# Side-chain swaps in a nanobody designed against UPF0301 protein R00917

The target was UPF0301 protein R00917 from Rhizobium meliloti.

Target sequence: MAKNVLHTIRERGFLDGQFLIAMPGMFDTNFARTVIFVCAHSEDGAMGFILNRPQRLTFPDVLLHLQLLDPDEAIRLPSATREFQIQAGGPVETGRGFVLHSDDYLSDSSIPVSDDICLTATLDIVRAISRGEGPLKATMLLGYAGWGPGQLEAEITQNGWLTCPAQEELIFSRDLDEKYDRALALMGVSPAMLSTDSGHA

Starting nanobody, numbered sequentially along the chain: QWQLVESGGGLVQAGGSLRLSCTASGFISRFYLIGWYRQTAGNEREWVAFILNPMIKSYADSVKGRFTISRDNAKNTVYLQMNSLKPEDTAVYYCATMEGIFGERKSWGQGTPVTVSS

Folding the sequences together gives this model.
Amino acid sequence: MAKNVLHTIRERGFLDGQFLIAMPGMFDTNFARTVIFVCAHSEDGAMGFILNRPQRLTFPDVLLHLQLLDPDEAIRLPSATREFQIQAGGPVETGRGFVLHSDDYLSDSSIPVSDDICLTATLDIVRAISRGEGPLKATMLLGYAGWGPGQLEAEITQNGWLTCPAQEELIFSRDLDEKYDRALALMGVSPAMLSTDSGHA
Amino acid sequence: QWQLVESGGGLVQAGGSLRLSCTASGFISRFYLIGWYRQTAGNEREWVAFILNPMIKSYADSVKGRFTISRDNAKNTVYLQMNSLKPEDTAVYYCATMEGIFGERKSWGQGTPVTVSS
Repeated sequence: MAKNVLHTIRERGFLDGQFLIAMPGMFDTNFARTVIFVCAHSEDGAMGFILNRPQRLTFPDVLLHLQLLDPDEAIRLPSATREFQIQAGGPVETGRGFVLHSDDYLSDSSIPVSDDICLTATLDIVRAISRGEGPLKATMLLGYAGWGPGQLEAEITQNGWLTCPAQEELIFSRDLDEKYDRALALMGVSPAMLSTDSGHA
Repeated sequence: QWQLVESGGGLVQAGGSLRLSCTASGFISRFYLIGWYRQTAGNEREWVAFILNPMIKSYADSVKGRFTISRDNAKNTVYLQMNSLKPEDTAVYYCATMEGIFGERKSWGQGTPVTVSS
């Protein structure tokens, strides 16, 4: 254990498949009180998605914009399709869509990002979801969080983020307001412990 | 209309290397997802690799560890570095934009033939 920890940290120093949980000192309004799923991390930088910011855009709005739905038919969509979750994934490229989803749906462009989780950014998955043929679990993110080389590592060293292994149930939960507290609970940390430990107030 | 133009194909011995280039007539930075496909005679086009950004790349199992995709938006070019080539890699290689959510429609280049001799 101990003799391999430094070697393992250097080989696994990247945070793919982890949650980032914003610490109270995170004053950037894009990231305050966020839970982020890191989908990629390397020497070239990192990419992740905020999991607990809502988006006003609805899935019927998306389908209308993409010309996958005639306006006359919007009110006839099944409720599961009409209510498909769309979230604000982060401040980078907010006009682009990404779907995190279970691996029971795969296309040529689907990228495994965790053991059972894929990322697909191609239109095929939107078509599949609109037809009830999509993955069993999915959420759509508009935009993403991005870090340049070394930036995420520096922010962690500066105590900007707690980290823990991601959990599928929390990724796909529709209860956005509880995600921050539930992520802290994975680490055995209550919100009260953070508010009493804040260096800012 | 814009066009994708592949180059760098040719004849190479097994174990050799080739670097394919794909240049767009417009700004390649407009294309969210871009990648490479290949086609052997009598078969449908097979996905090989794609790139979203330097952190997000994906490869078909048959080429993992041997092929590397990269993009250089300043040079308006996507590359496929192909190492340790096998006769099974013989195909016409196509550069393509992928149809992204809110992205550009799918478009194909004309292809560049690659032949790997045993």

However plausible they look, all structures and binding effects described here were computed, and none was measured.

## M55Y+I56W+E99Q+G100L

M55Y+I56W+E99Q+G100L gave a large loss of predicted affinity against the starting design, which remained the current lead. Binder M55 had packed against target D44, G45 and A46, binder I56 had met target A40, M47 and I111, and binder E99 had formed a salt bridge with target R127. The mutant could not be placed reliably. Crowding was a possible cause, but no single swap could be blamed.

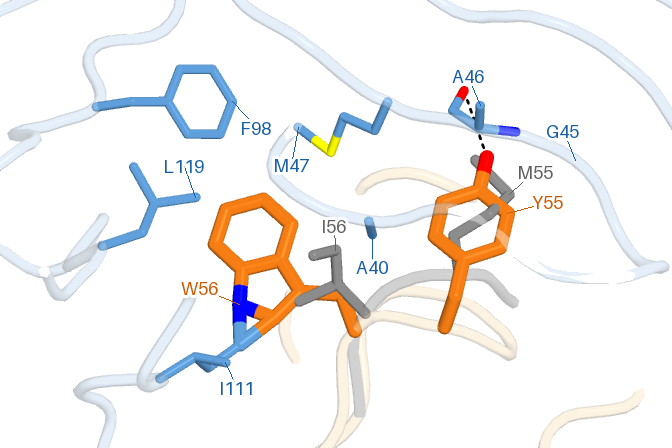
M55Y and I56W near target A40, A46, M47 and I111, with old side chains gray, new ones orange and target residues blue. Only one of the repeated predictions is pictured each time, with dashes for its possible hydrogen bonds; the discussion ignores those that don't recur across predictions.

## Y32I+E99Y

The affinity of Y32I+E99Y was estimated to be lower than the current lead's. Binder Y32, in CDR1, had rested on target R96, F98 and A121, while binder E99, in CDR3, had both its salt bridge and a backbone hydrogen bond to target L123. Neither replacement held a steady contact, and the binder shifted.

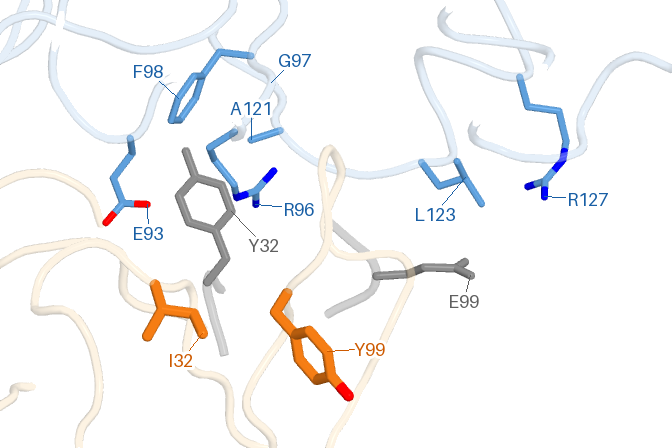
Y32I and E99Y with target R96, F98, A121, L123 and R127.

## L33V

Once L33V was in the sequence, predicted affinity was far lower. Binder L33 had lain against target A121 and T122, and the mutant had no dependable pose. Valine is also hydrophobic, so its shorter reach or its branching next to the backbone may have been the problem.

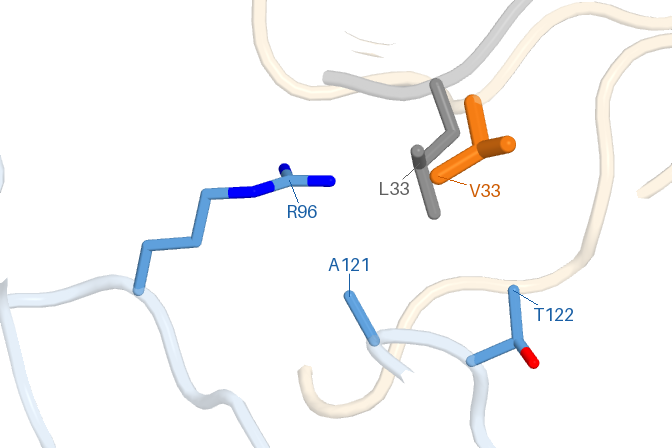
L33V beside target R96, A121 and T122.

## Y32Q+E99Y

Y32Q+E99Y seemed to diminish modelled affinity greatly. The swaps removed the binder's ring beside target R96 and F98 and its negative charge opposite target R127. The resulting pose was too uncertain to show what the new side chains did.

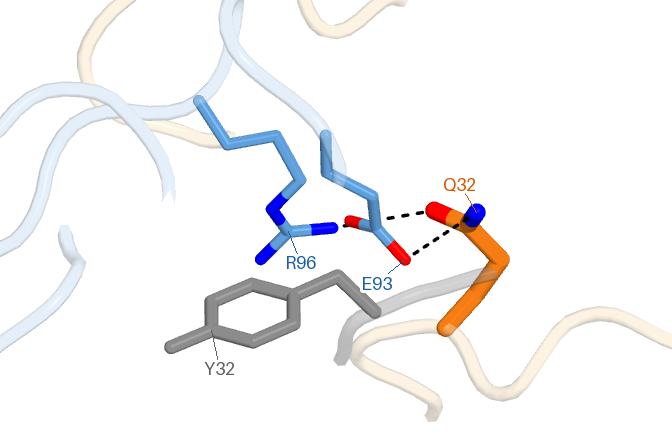
Y32Q near target E93 and R96, with the old binder laid onto the new pose.

## L33Y+G100M

For L33Y+G100M, predicted affinity held about steady, and the swaps were not kept. Binder Y33 retained leucine's contacts with target A121 and T122, and binder M100 reached target R96, whereas glycine had only grazed the surface. Losses elsewhere, including binder Y32 against target F98, may have offset the gain.

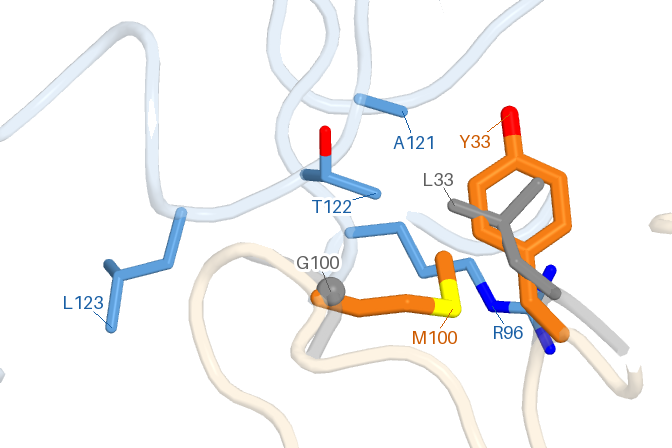
L33Y and G100M with target R96, A121, T122 and L123.

## F50S+M55F

The F50S+M55F change appeared to hurt predicted binding. In CDR2, binder F55 kept methionine's contacts with target D44, G45 and A46, but binder S50 lost the ring's packing against target S109 and I111. That loss was the likelier cause, although the swaps were not tested separately.

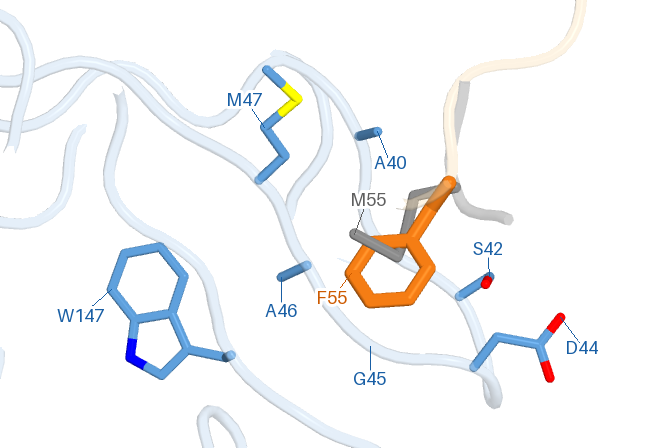
M55F beside target D44, G45, A46 and M47.

## R30T+Y32M+F50Y+I101K

R30T+Y32M+F50Y+I101K produced a loss of predicted affinity. Binder I101 had filled a largely nonpolar pocket formed by target G97, A121, T122, V126 and M140. In a shifted pose, the lysine instead touched target L142 and made a backbone hydrogen bond to target G97, perhaps because burying a charge is costly. Binder Y50 also lacked the former contact with target I111, and binder T30 and M32 had no steady partners.

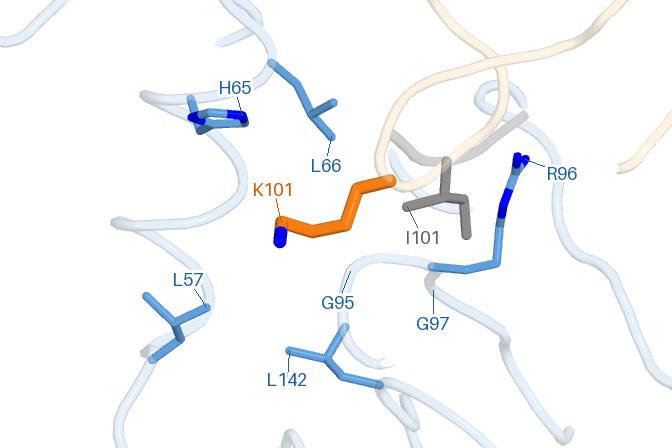
I101K with target G95, R96, G97 and L142.

## F50W+E99S

The F50W+E99S mutant was estimated to bind more weakly than the current lead. Binder W50 exchanged packing against target S109 and I111 for a hydrogen bond to the backbone of target D108. Binder S99 kept the backbone bond to target L123 but lost the salt bridge. Either swap could have been responsible.

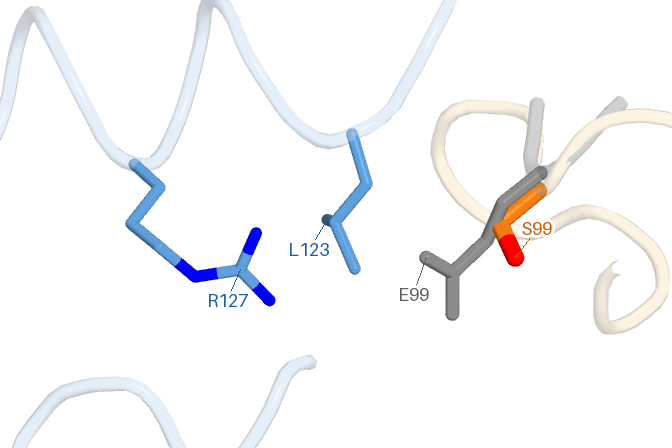
E99S beside target L123 and R127.

## R30W+Y32W

With R30W+Y32W in place, expected affinity was lower. Binder R30 had only brushed target R96, and its replacement found no lasting contact. Binder W32 scarcely reached target R96 and gave up tyrosine's packing against target F98 and A121, so the larger ring covered less of the site.

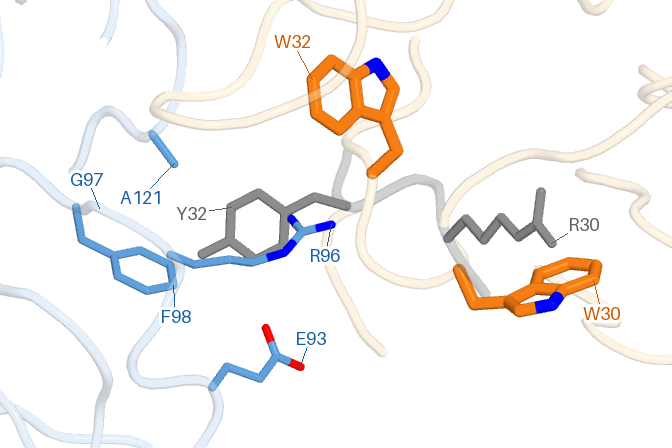
R30W and Y32W with target E93, R96, F98 and A121.

## S58G+E99N+I101V+F102L

S58G+E99N+I101V+F102L seemed to reduce computed affinity sharply. Binder V101 stayed in the pocket but lacked the backbone bond to target A121, and binder N99 lacked the salt bridge. Binder L102 left target H65 and L66 for R96, G97 and L142, while binder G58 made no steady contact. The cost could not be divided among the swaps.

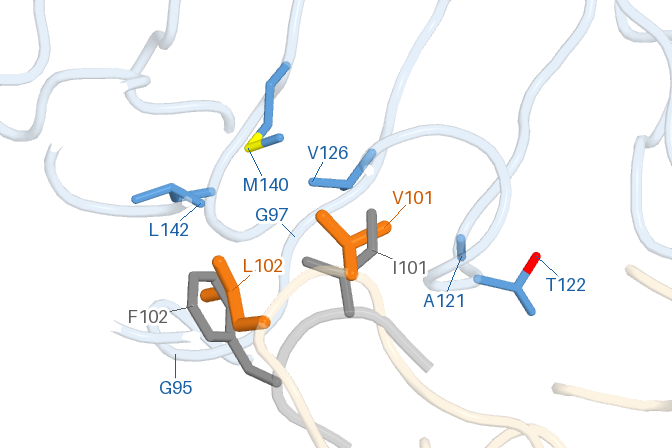
I101V and F102L with target G97, A121, V126, M140 and L142.

## Y32V

For Y32V, predicted affinity declined. Valine only skimmed target R96, whereas tyrosine had covered target R96, F98 and A121. This lone swap suggested that the ring was useful in the starting design, and that new contacts from binder S29 and F31 to target E93 could not replace it.

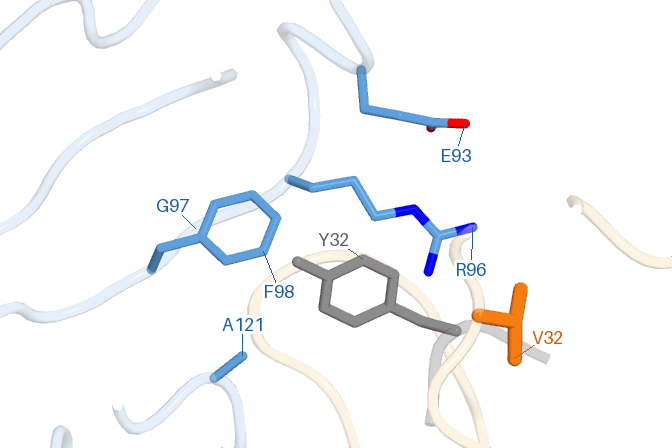
Y32V near target E93, R96, F98 and A121.

## L33H+E99V

The L33H+E99V change appeared to hurt predicted binding badly. Binder H33 hydrogen-bonded to target R96 in place of packing against target A121 and T122, and its neighbour Y32 lost its packing against target R96 and F98. Binder V99 stayed on target L123 without the salt bridge. Both loops may therefore have contributed.

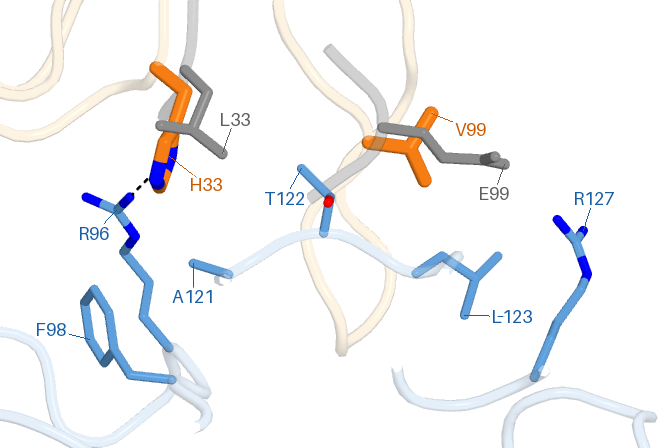
L33H and E99V with target R96, A121, T122, L123 and R127.

## M55L

M55L gave a slight gain in predicted affinity and became the current lead. Leucine met the same target residues as methionine, D44, G45 and A46, while binder I56 lost touch with target M47. The contacts did not explain the gain, though a less flexible side chain may cost less to immobilize.

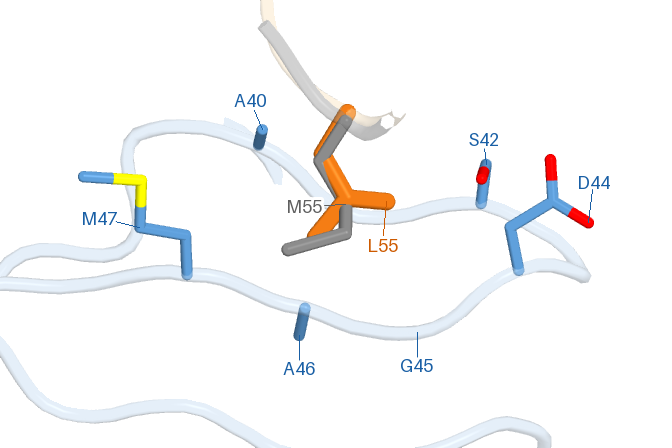
M55L beside target D44, G45, A46 and M47.

## L33N+N53T

The affinity of L33N+N53T was estimated to be higher than the current lead's, and both swaps were carried forward. In the M55L design, binder L33 and N53 had hardly engaged the target. Binder N33 now hydrogen-bonded to target R96 and the backbone of target A121, and binder T53 nestled against target M47, F98 and Y144. The amide probably suited its polar partners, and threonine's methyl group its nonpolar ones. Binder Y32 lost contact with target F98 and A121, and neither swap was tested alone.

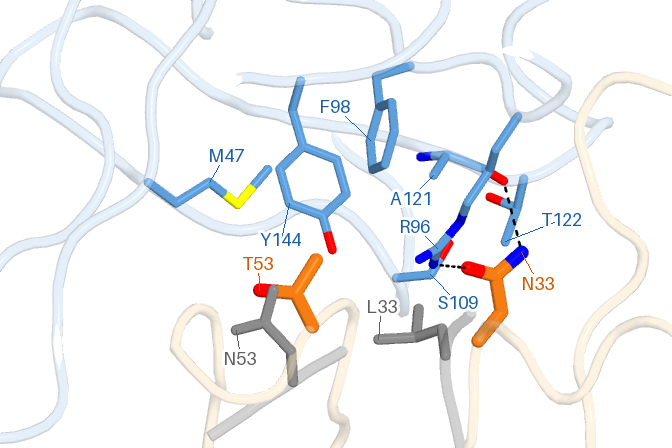
L33N and N53T with target M47, R96, F98, A121 and Y144.

## F102L

Once F102L was introduced, predicted affinity was essentially unchanged, and the current lead stood. Binder F102 had by now settled against target L57, V62, R96 and L142, of which leucine kept only V62. The ring's wider contact apparently added little.

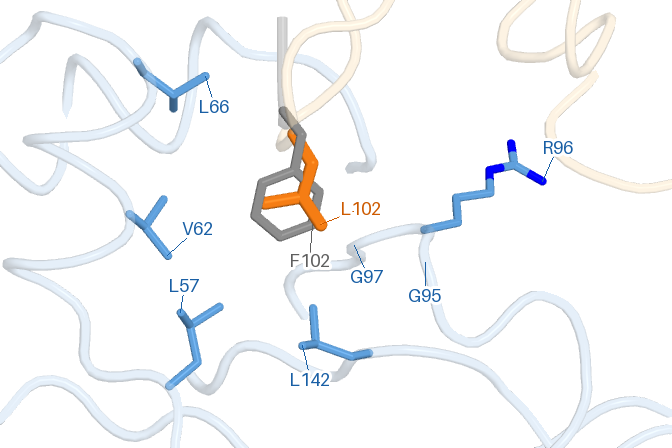
F102L among target L57, V62, R96 and L142.

## Y32L+S58L+M98S+G103F

Y32L+S58L+M98S+G103F seemed to leave modelled affinity about intact and was not adopted. Binder L58 added target S109 to serine's contact with target I111, and binder F103 reached target R96. Binder L32 and S98 lost their predecessors' contacts, and in the shifted pose binder F50 left target S109 and I111. Gains and losses may have cancelled.

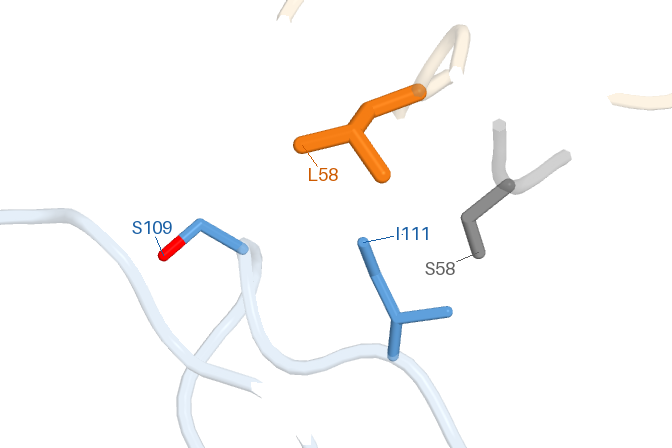
S58L beside target S109 and I111.

## L52I+E99S+G100D+I101V

For L52I+E99S+G100D+I101V, predicted affinity improved, and this mutant became the current lead. Binder I52 kept the backbone hydrogen bond to target R96 and the contact with target I111, while trading target L119 for F98 and A121. Binder S99 gave up the salt bridge but hydrogen-bonded to the backbone of target L123. Binder V101 still occupied the pocket, and binder D100 remained peripheral.

Better hydrophobic fit at position 52 was one possible reason, but no swap was isolated. E99S and I101V had each appeared in a losing mutant, so those losses had been a poor guide to this combination.

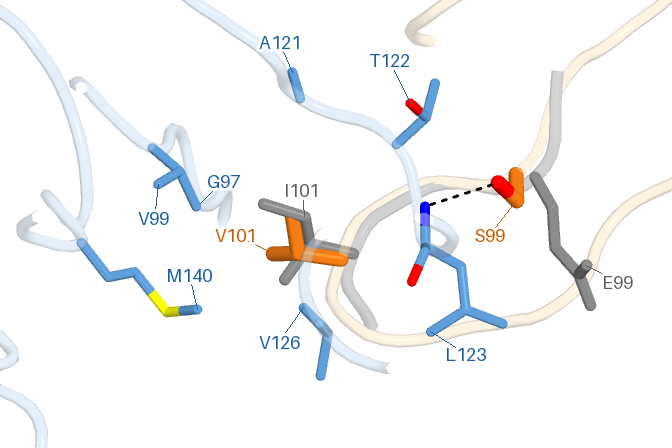
I101V and E99S with target G97, A121, L123, V126 and M140.

## V101Y

The V101Y change appeared to damage predicted binding severely and was discarded. Binder V101 had fitted among target G97, A121, V126 and M140, and no credible pose emerged with tyrosine. The pocket was probably too small for a ring with a polar tip.

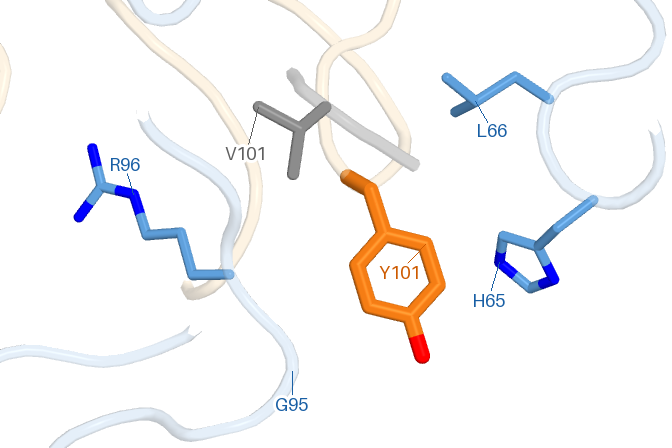
V101Y near target H65, L66, G95 and R96, with the old binder laid onto the new pose.

## L55T

L55T brought a large loss of predicted affinity and was dropped. Binder L55 had covered target D44, G45 and A46, and the mutant's placement was uncertain. Methionine and phenylalanine had also reached this patch, which suggested that threonine was too short or too polar.

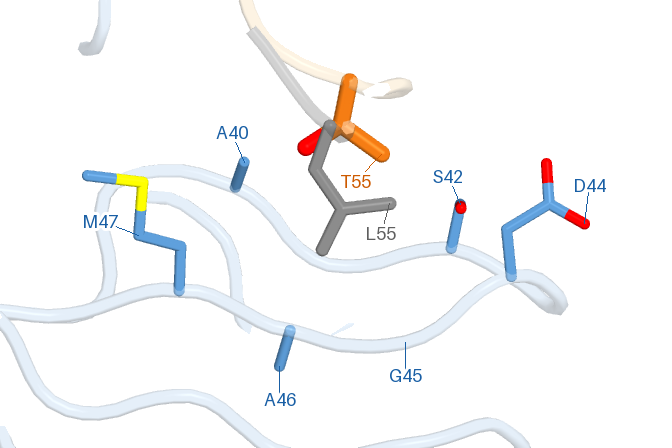
L55T near target D44, G45, A46 and M47.

## The final design and what the target wanted

The best design carried L33N+L52I+N53T+M55L+E99S+G100D+I101V. It was predicted to bind far better than the start, with a confidently modelled interface.

Final sequence: QWQLVESGGGLVQAGGSLRLSCTASGFISRFYNIGWYRQTAGNEREWVAFIITPLIKSYADSVKGRFTISRDNAKNTVYLQMNSLKPEDTAVYYCATMSDVFGERKSWGQGTPVTVSS

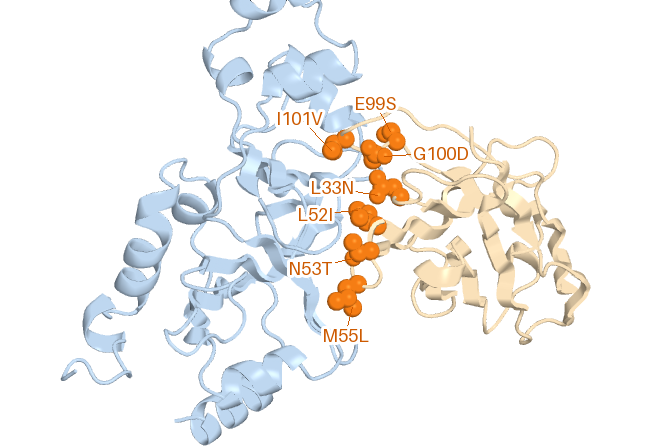
The final complex, with the target pale blue, the binder pale orange and side chains that differ from the start as orange spheres.

The predictions favored a largely hydrophobic CDR2. Binder F50, I52 and I56 gathered around target I111, binder T53 met target M47, F98 and Y144, and leucine at binder position 55 covered target D44 to A46. In CDR1, they favored hydrogen bonds from binder N33 to target R96 and A121, a swap adopted together with N53T, and tyrosine at binder position 32 against target R96.

In CDR3, they favored a compact aliphatic residue, valine or isoleucine, at binder position 101, in the pocket lined by target V126 and M140. Binder position 102 accepted phenylalanine or leucine against target V62. Binder position 99 hydrogen-bonded to target L123 and did not need a charge in the final design, where binder E104 paired with target R127.

The clearest swaps to avoid were L33V, Y32V, L55T and V101Y, each of which lowered predicted affinity alone. Lysine at 101 and replacements of F50 were also disfavored, though only in combination with other swaps.